The target was the L,D-transpeptidase catalytic domain-containing protein of Paenibacillus, possibly a single domain of it, and the binder was a nanobody.

Target sequence: MGYHIRVNLNANRTKLGSLKMYNDSGALVFGPVQALGRSEYGYSWSQTDGHTPTGVYSAAISKEPMPQTVKNKRSYGPSKYIIMDPVSGNALIAEQNGRSGLWIHGGDPADTGAPSYPLRPTHGCVRLSNEDQHSLIYVLSTLGGGTGKVTIAEV

Starting nanobody: QVQLQESGGGLEQPGGSLRLSCATSGVFGSVLLRGWYRQAPGKQRELVATFVKGRGIKYADFVEGRFTISRDNAKNTVYLQMNGLRPEDTAVYYCHALMTLEGSTVYQNYWGQGTQVTVSS

The two are predicted to dock like this:
């Protein structure tokens, strides 16, 4: 049982990209939703804490959300996250350079008091809104909730 | 095409009750989530309660048994019975669905316009 998440990031990483999810049969089942693969430091994808590397990753859903401290709720949101393990492309090169811990996760918006948006930068993870991450996890559960693939490209 | 419309908000005293309704119009397919979020001034929108297809009902921890979600499928309407209201329940309450349109496999989020609930301090 599997799934394929496609993340299309803007080559200008300060701008929003999109996320879509497909089932085993190649049918679209979720999205598009807004996504951001921007480093808060503006570093290259090849550096630690840089922009999200393009490439292919294997994916698994976390067993639990992050512990719901004030800091973690702001940074990751209340939903489970998707662990991305590099398989090929720049993703694999970045891992060989020492990058690790890349996820798809939620988190609170940039401005205090703002609704779900605007999305905040990360240290290289792909960020969705809290609502979109929540919905993604529930749609994933309809596909068996196991392992899958994430493809990240610039467009 | 698909519209969600909330009603039933208003002003209430602490300890009071309100019943919110959300009618869904239009033609839709599979419904995975259907429920309520809220957003207080200066805060993020947060889940209150939702039906989860095949799993039953999920409530946010802050509900603490005070709110009950229910539905009438013949009317395509979901309800939120809110008892024991507190000033911190003051917010705009939004109807939400994660569903497909008729003939589609694609799940998307649909939101109502919101209904104001105000609990005096």
């Amino acid at each position: 049982m599997g799934y394929h998440i496609r993340v299309n990031l803007n080559a200008n990483r300060t701008k929003l990209g999109s996320l879509k999810m497909y089932n085993d049969s190649g049918a679209l089942v979720f999205g598009p939703v807004q996504a951001l693969g921007r480093s808060e430091y503006g570093y290259s994808w090849s550096q630690t804490d840089g922009h999200t590397p393009t490439g292919v990753y294997s994916a698994a859903i976390s067993k639990e959300p992050m512990p719901q401290t004030v800091k973690n709720k702001r940074s990751y949101g209340p939903s489970k996250y998707i662990i991305m393990d590099p398989v090929s492309g720049n993703a694999l090169i970045a891992e060989q350079n020492g990058r690790s811990g890349l996820w798809i996760h939620g988190g609170d918006p940039a401005d205090t008091g703002a609704p779900s948006y605007p999305l905040r930068p990360t240290h290289g993870c792909v960020r969705l809104s809290n609502e979109d991450q929540h919905s993604l996890i529930y749609v994933l559960s309809t596909l068996g909730g196991g392992t899958g693939k994430v493809t990240i490209a610039e467009v | 095409q698909v519209q969600l419309q909330e009603s039933g908000g208003g002003l209430e005293q602490p300890g009071g009750s309100l019943r919110l309704s959300c009618a869904t119009s239009g033609v839709f397919g599979s419904v995975l989530l259907r429920g309520w979020y809220r957003q207080a001034p200066g805060k993020q929108r947060e889940l209150v309660a939702t039906f989860v297809k095949g799993r039953g009902i999920k409530y946010a921890d802050f509900v603490e048994g005070r709110f009950t979600i229910s539905r009438d499928n013949a009317k395509n309407t979901v309800y939120l019975q809110m008892n024991g209201l507190r000033p911190e329940d003051t917010a705009v309450y939004y109807c939400h669905a994660l569903m497909t349109l008729e003939g589609s496999t694609v799940y998307q989020n649909y939101w109502g316009q919101g209904t104001q609930v105000t609990v005096s301090s």

The site comprised a helical stretch of the target from N130 to T142 and two loop segments, A27 to G31 and D108 to P115. Residues are numbered sequentially along each chain, without an antibody numbering scheme. All structures and binding changes were computed rather than measured. Each design was made from, and compared with, the best one so far, called the parent. Mutations always refer to the nanobody.

## Design 1: R55E

R55E rendered the nanobody more potent in predicted binding. In CDR2, R55 had made no lasting contact, whereas the glutamate grazed target Y138, and framework R45 gained contact with target P115. These small changes hardly explained the gain, though the charge reversal may have helped. This design became the parent.

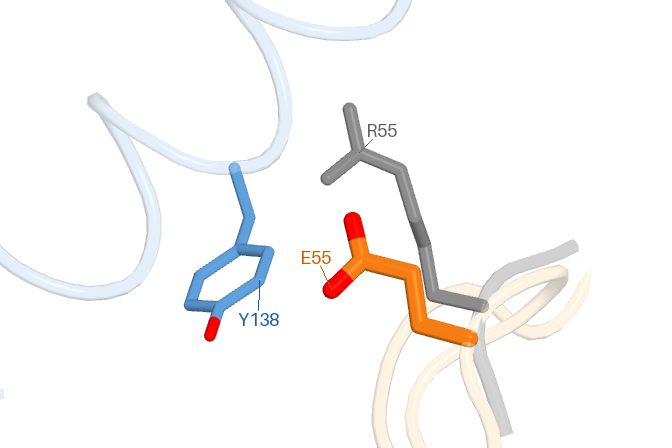
R55E near target Y138, with the old side chain gray, the new one orange and target residues blue. In every panel, a dashed line is a polar contact in that particular model; some don't hold up in repeat predictions, and the text doesn't count them.

## Design 2: L33S, V106I, Y107I

With L33S, V106I and Y107I, the design was predicted to underperform the parent by far. In CDR1, L33 had rested against target Y138. In CDR3, V106 had lain against target L28 and F30, while Y107 paired its backbone with target V29 and touched target V139. The variant could not be placed reliably, so no mutation could be singled out.

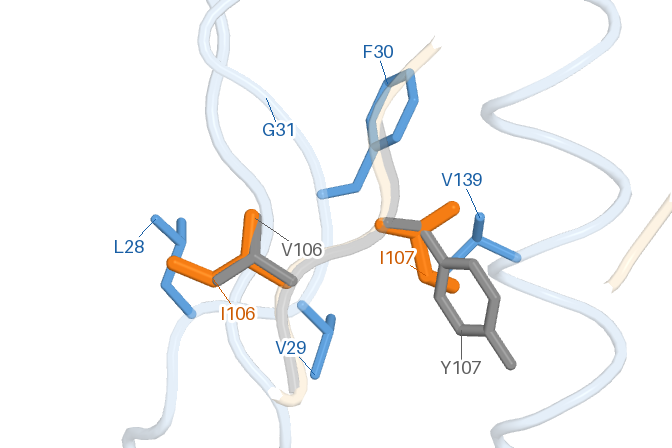
Y107I and V106I overlaid on the earlier pose, with target L28 to G31 and V139.

## Design 3: H96N, Y107I, N109G

The H96N, Y107I, N109G variant was compared with the parent, and its predicted binding was much worse. In CDR3, H96 had only brushed target S135, but N109 had hydrogen-bonded to target D132 and S135. Glycine has no side chain for such bonds, and the aromatic ring at 107 was also gone. No dependable binding mode emerged.

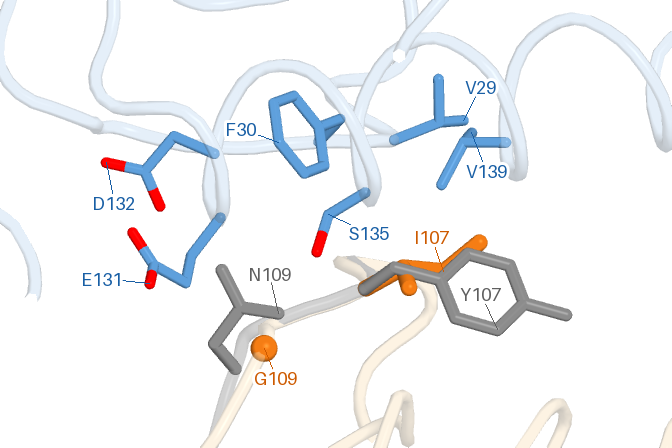
Y107I and N109G with target V29, F30, D132, S135 and V139.

## Design 4: L32K, L33N, Y107I

L32K, L33N and Y107I made the nanobody far less potent in the model. L32 in CDR1 had nestled against target Y138, V139 and T142. Replacing both leucines with polar residues probably disfavored this largely nonpolar patch, although Y107I confounded the comparison and the pose was uncertain.

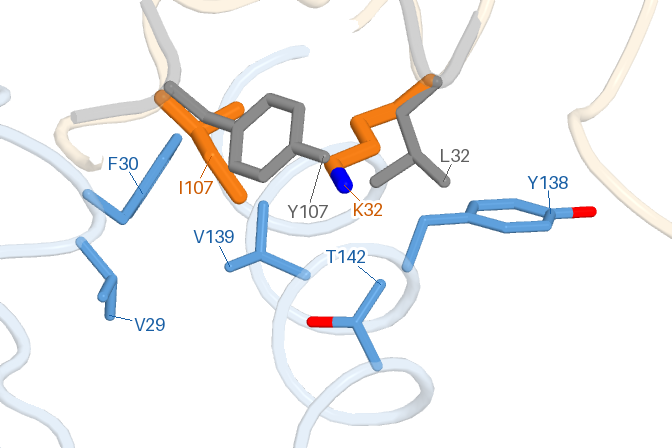
Y107I and L32K overlaid on the earlier pose, with target V29, F30, Y138, V139 and T142.

## Design 5: L33W

L33W alone was predicted to fall well short of the parent. The leucine's contact with target Y138 gave way to an unresolved binding mode. Tryptophan is also hydrophobic, so its bulk was the likelier problem.

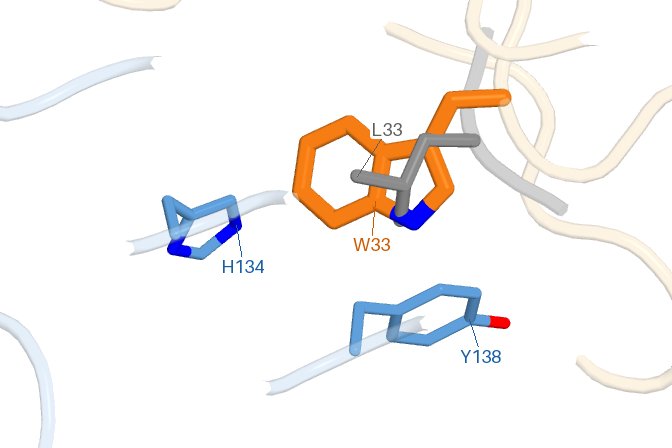
L33W with target H134 and Y138.

## Design 6: L33F, H96F, N109V

For L33F, H96F and N109V, computed binding was worse than the parent's. F33 kept the contact with target Y138 and reached H134, while F96 still only brushed target S135. V109 lost both of the asparagine's hydrogen bonds, a plausible cost. CDR3 also gained a backbone bond to target G31, but lost T105's bond to target L28 and V106's contact with target F30.

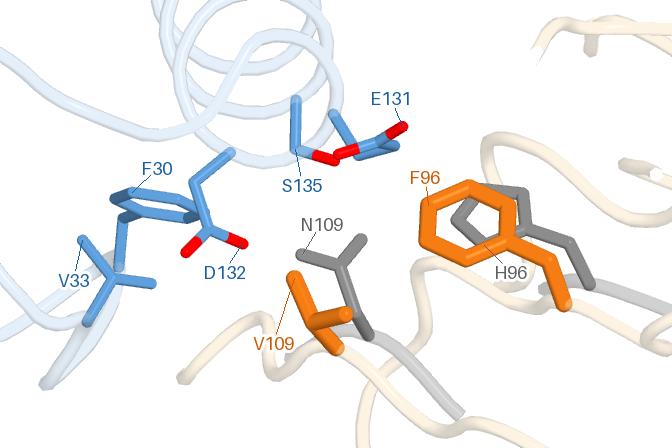
N109V and H96F with target F30, E131, D132 and S135.

## Design 7: L32V, L98I, Y107H

L32V, L98I and Y107H sharply reduced predicted potency. L98 in CDR3 had sat against target F30 and S135, bridging loop and helix. Isoleucine branches closer to the backbone, valine shortened position 32, and histidine made 107 smaller and more polar. Without a trustworthy pose, their effects could not be separated.

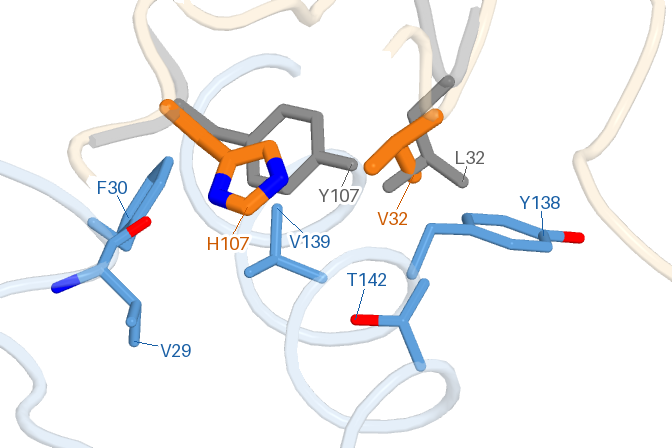
Y107H and L32V with target V29, F30, Y138, V139 and T142.

## Design 8: L33F, L98V, Y107S

The set L33F, L98V and Y107S was expected to underperform the parent badly, and its position on the target was unclear. F33 had been accommodated in design 6, so suspicion fell more on the shortened side chains at 98 and 107, which had covered target F30, S135 and V139.

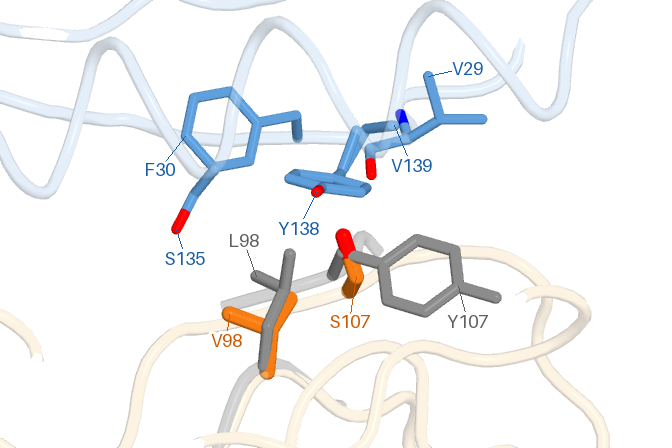
Y107S and L98V overlaid on the earlier pose, with target V29, F30, S135, Y138 and V139.

## Design 9: L32V

The L32V variant was judged about equivalent to the parent in predicted binding. Valine retained target Y138 and T142 but no longer reached V139. Elsewhere, some packing was lost, while nanobody Q44 and K58 gained hydrogen bonds to target D108 and Y138, respectively. This tolerance suggested that design 7 had suffered mainly from its other mutations. The parent was kept.

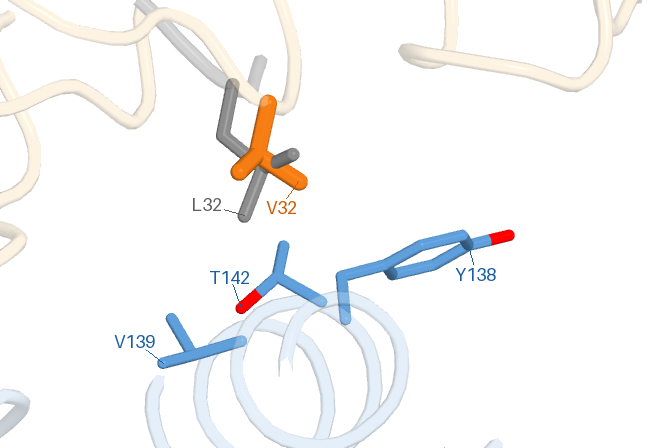
L32V with target Y138, V139 and T142.

## Design 10: L98D

L98D left the nanobody far less potent in the prediction, with no credible pose. A short, charged aspartate replaced the leucine lying against target F30 and S135. It probably gave up nonpolar contact while placing a carboxylate where water was scarce.

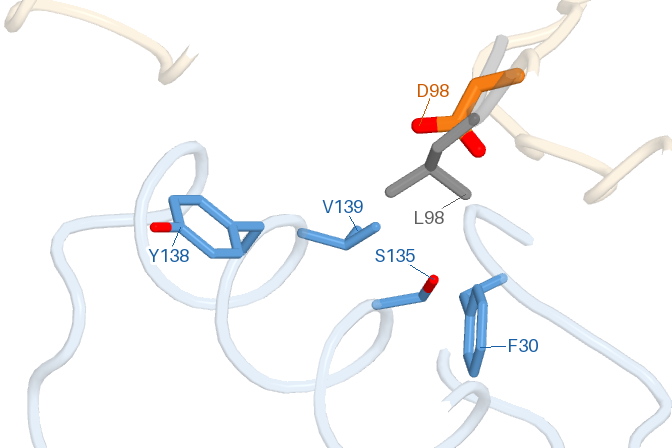
L98D overlaid on the earlier pose, with target F30, S135, Y138 and V139.

## Design 11: V52I, K53L, K58E

The CDR2 mutations V52I, K53L and K58E were predicted to outperform the parent. I52 lay against target Y138 as valine had, and position 53 stayed out of steady contact. K58 had only skimmed target H134 and Y138, whereas E58 hydrogen-bonded to both. A carboxylate can accept bonds from histidine and tyrosine, making K58E the likeliest contributor, though it was not tested alone. All three were carried forward.

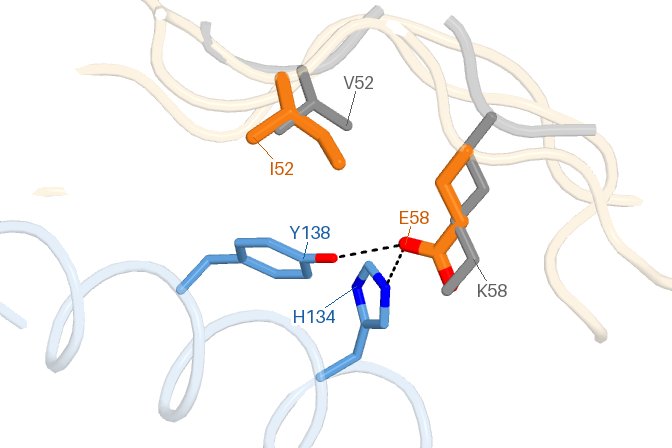
K58E and V52I with target H134 and Y138.

## Design 12: L32D, L33I, L98Q

With L32D, L33I and L98Q, modelled binding was much worse than the new parent's, and no reliable complex formed. All three leucines had leaned on the target helix, and L98 on target F30 too. An acid and an amide were presumably poor substitutes for that packing.

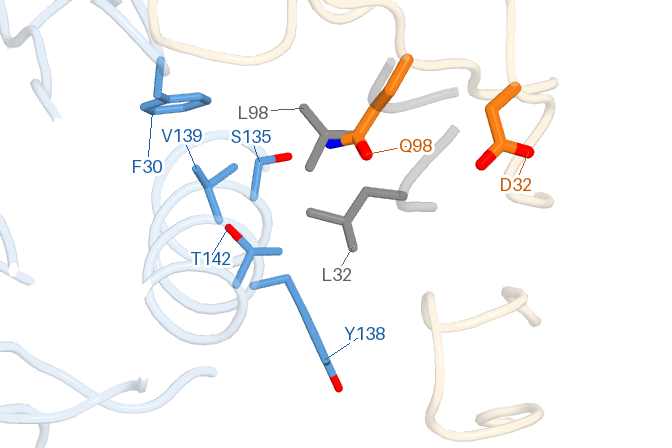
L98Q and L32D overlaid on the earlier pose, with target F30, S135, Y138, V139 and T142.

## Design 13: E58H, L98M, Y107L

E58H, L98M and Y107L greatly lowered predicted potency and left the pose in doubt. The carboxylate bonded to target H134 and Y138 was removed. Positions 98 and 107 stayed hydrophobic, so shape might also have mattered beside target F30 and V139, but no mutation was isolated.

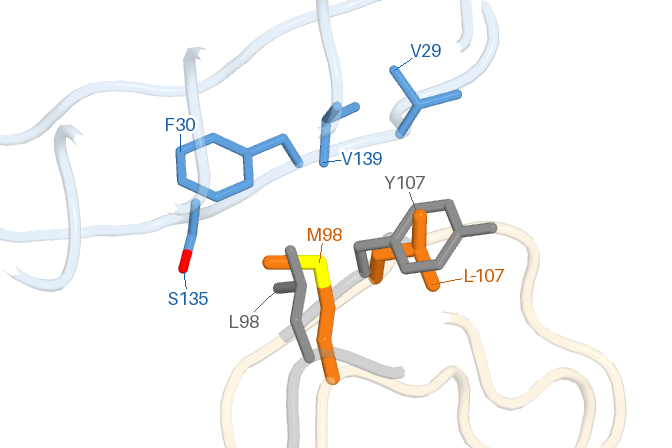
Y107L and L98M with target V29, F30, S135 and V139.

## Design 14: T105I, V106P, Y107F

The CDR3 set T105I, V106P and Y107F was computed to underperform the parent. I105 lost the threonine's hydrogen bond to the backbone of target L28 and found no steady replacement. P106 covered target L28, V29 and F30. F107 preserved tyrosine's contacts and added a backbone bond to target G31, as did nanobody Q108. The added contacts did not account for the decline; proline's rigidity or the loss at 105 might have.

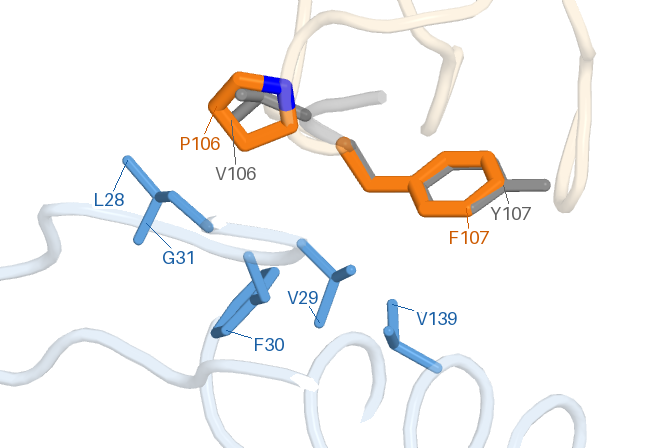
Y107F and V106P with target L28 to G31 and V139.

## Design 15: G29S, E58K, V106P

The G29S, E58K, V106P variant was judged far worse than the parent in predicted binding. Nanobody position 29, in CDR1, made no steady contact before or after, and P106 again covered target L28 to F30. Restoring lysine at 58 traded the bonds to target H134 and Y138 for a glancing touch on Y138. This supported a role for glutamate, although the other mutations could have contributed.

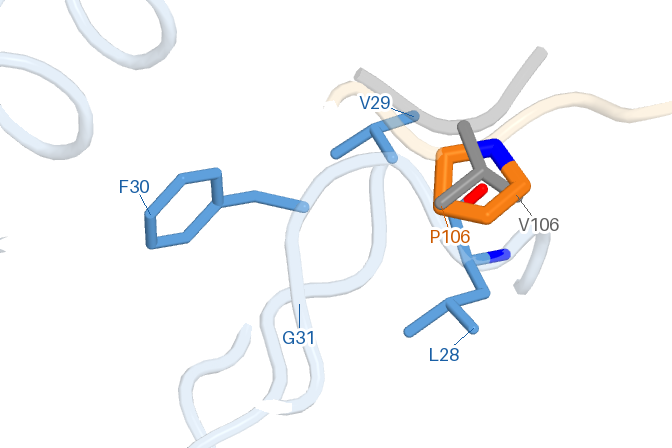
V106P with target L28 to G31.

## Design 16: E58R, L98I, Y107S

E58R, L98I and Y107S rendered the nanobody much less potent in the model. Arginine could not accept the hydrogen bonds glutamate had made, and the side chains facing target F30 and V139 were reshaped or shortened. The pose was too uncertain to apportion the loss.

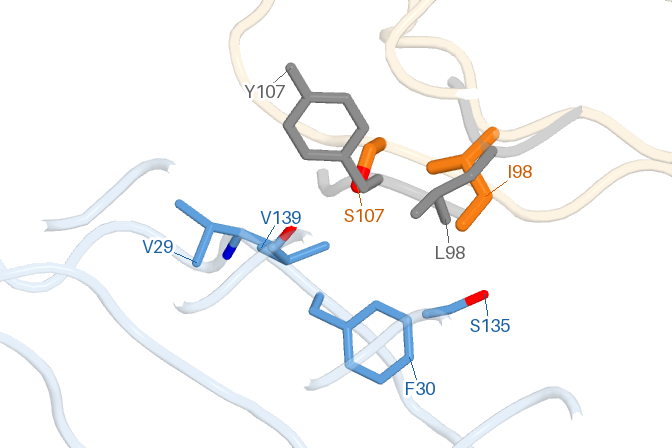
Y107S and L98I overlaid on the earlier pose, with target V29, F30, S135 and V139.

## Design 17: G54D, T105V, V106L

G54D, T105V and V106L together were predicted to surpass the parent. Position 54 in CDR2 remained without steady contact. V105 exchanged threonine's bond to target L28 for packing against target V29, and the longer L106 added V29 to its contacts with L28 and F30. Fuller coverage of this hydrophobic loop plausibly helped, and the bond at 105 appeared dispensable. This design became the parent.

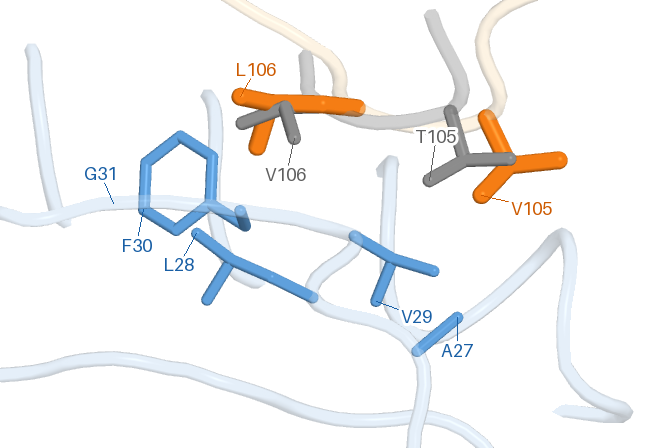
V106L and T105V with target A27 to G31.

## Design 18: Q108R

For Q108R, computed binding was roughly equivalent to the parent's. Neither glutamine nor arginine at this CDR3 position engaged the target steadily, consistent with the lack of effect. The parent was retained.

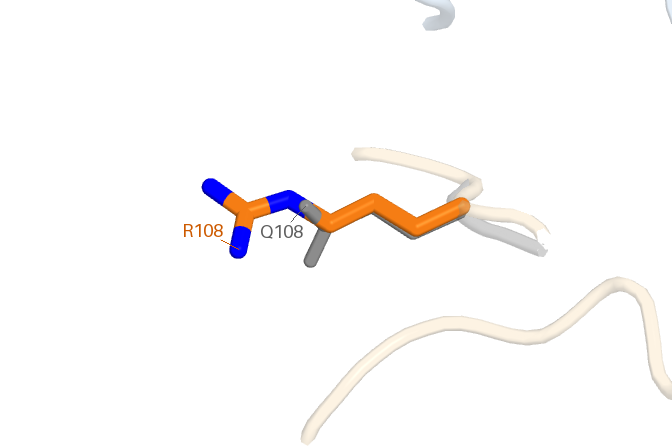
Q108R, with no target residue close enough to be drawn.

## What the target wants

Design 17 was the best overall, with a confidently modelled interface and predicted binding far better than the start's. It carried V52I, K53L, G54D, R55E, K58E, T105V and V106L.

Final nanobody: QVQLQESGGGLEQPGGSLRLSCATSGVFGSVLLRGWYRQAPGKQRELVATFILDEGIEYADFVEGRFTISRDNAKNTVYLQMNGLRPEDTAVYYCHALMTLEGSVLYQNYWGQGTQVTVSS

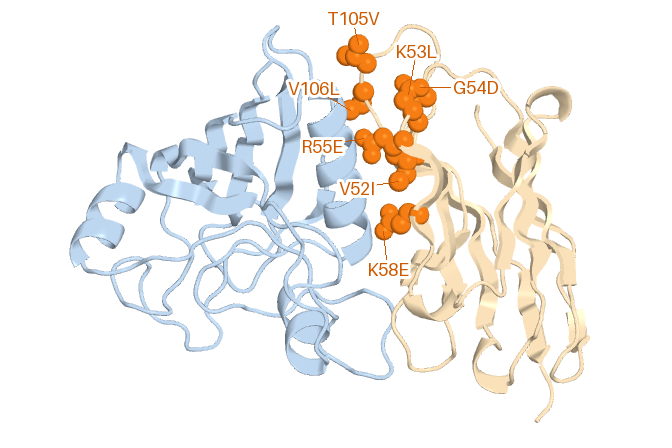
The final complex, with the target pale blue, the nanobody pale orange and side chains differing from the start as orange spheres.

The predictions favored aliphatic side chains around target Y138: leucine or valine at nanobody position 32, leucine at 33 and isoleucine or valine at 52. They favored leucine at 98 against target F30 and S135, and valine and leucine at 105 and 106 over the target's L28 to F30 loop. At 107, only aromatic tyrosine and phenylalanine appeared in reliable poses, pairing backbones with target V29 and touching V139.

The preferred polar partners were nanobody E58 for target H134 and Y138, and N109 for target D132 and S135. Framework Y37 and W111 against target E131, L47 against H134, and Q44 against D108 and P109 completed the interface.

The clearest things to avoid were tryptophan at 33 and aspartate at 98, each tested alone. Evidence from combined mutations also argued against charge at 32, basic residues at 58, proline at 106, and replacing Y107 or N109 with small or aliphatic residues.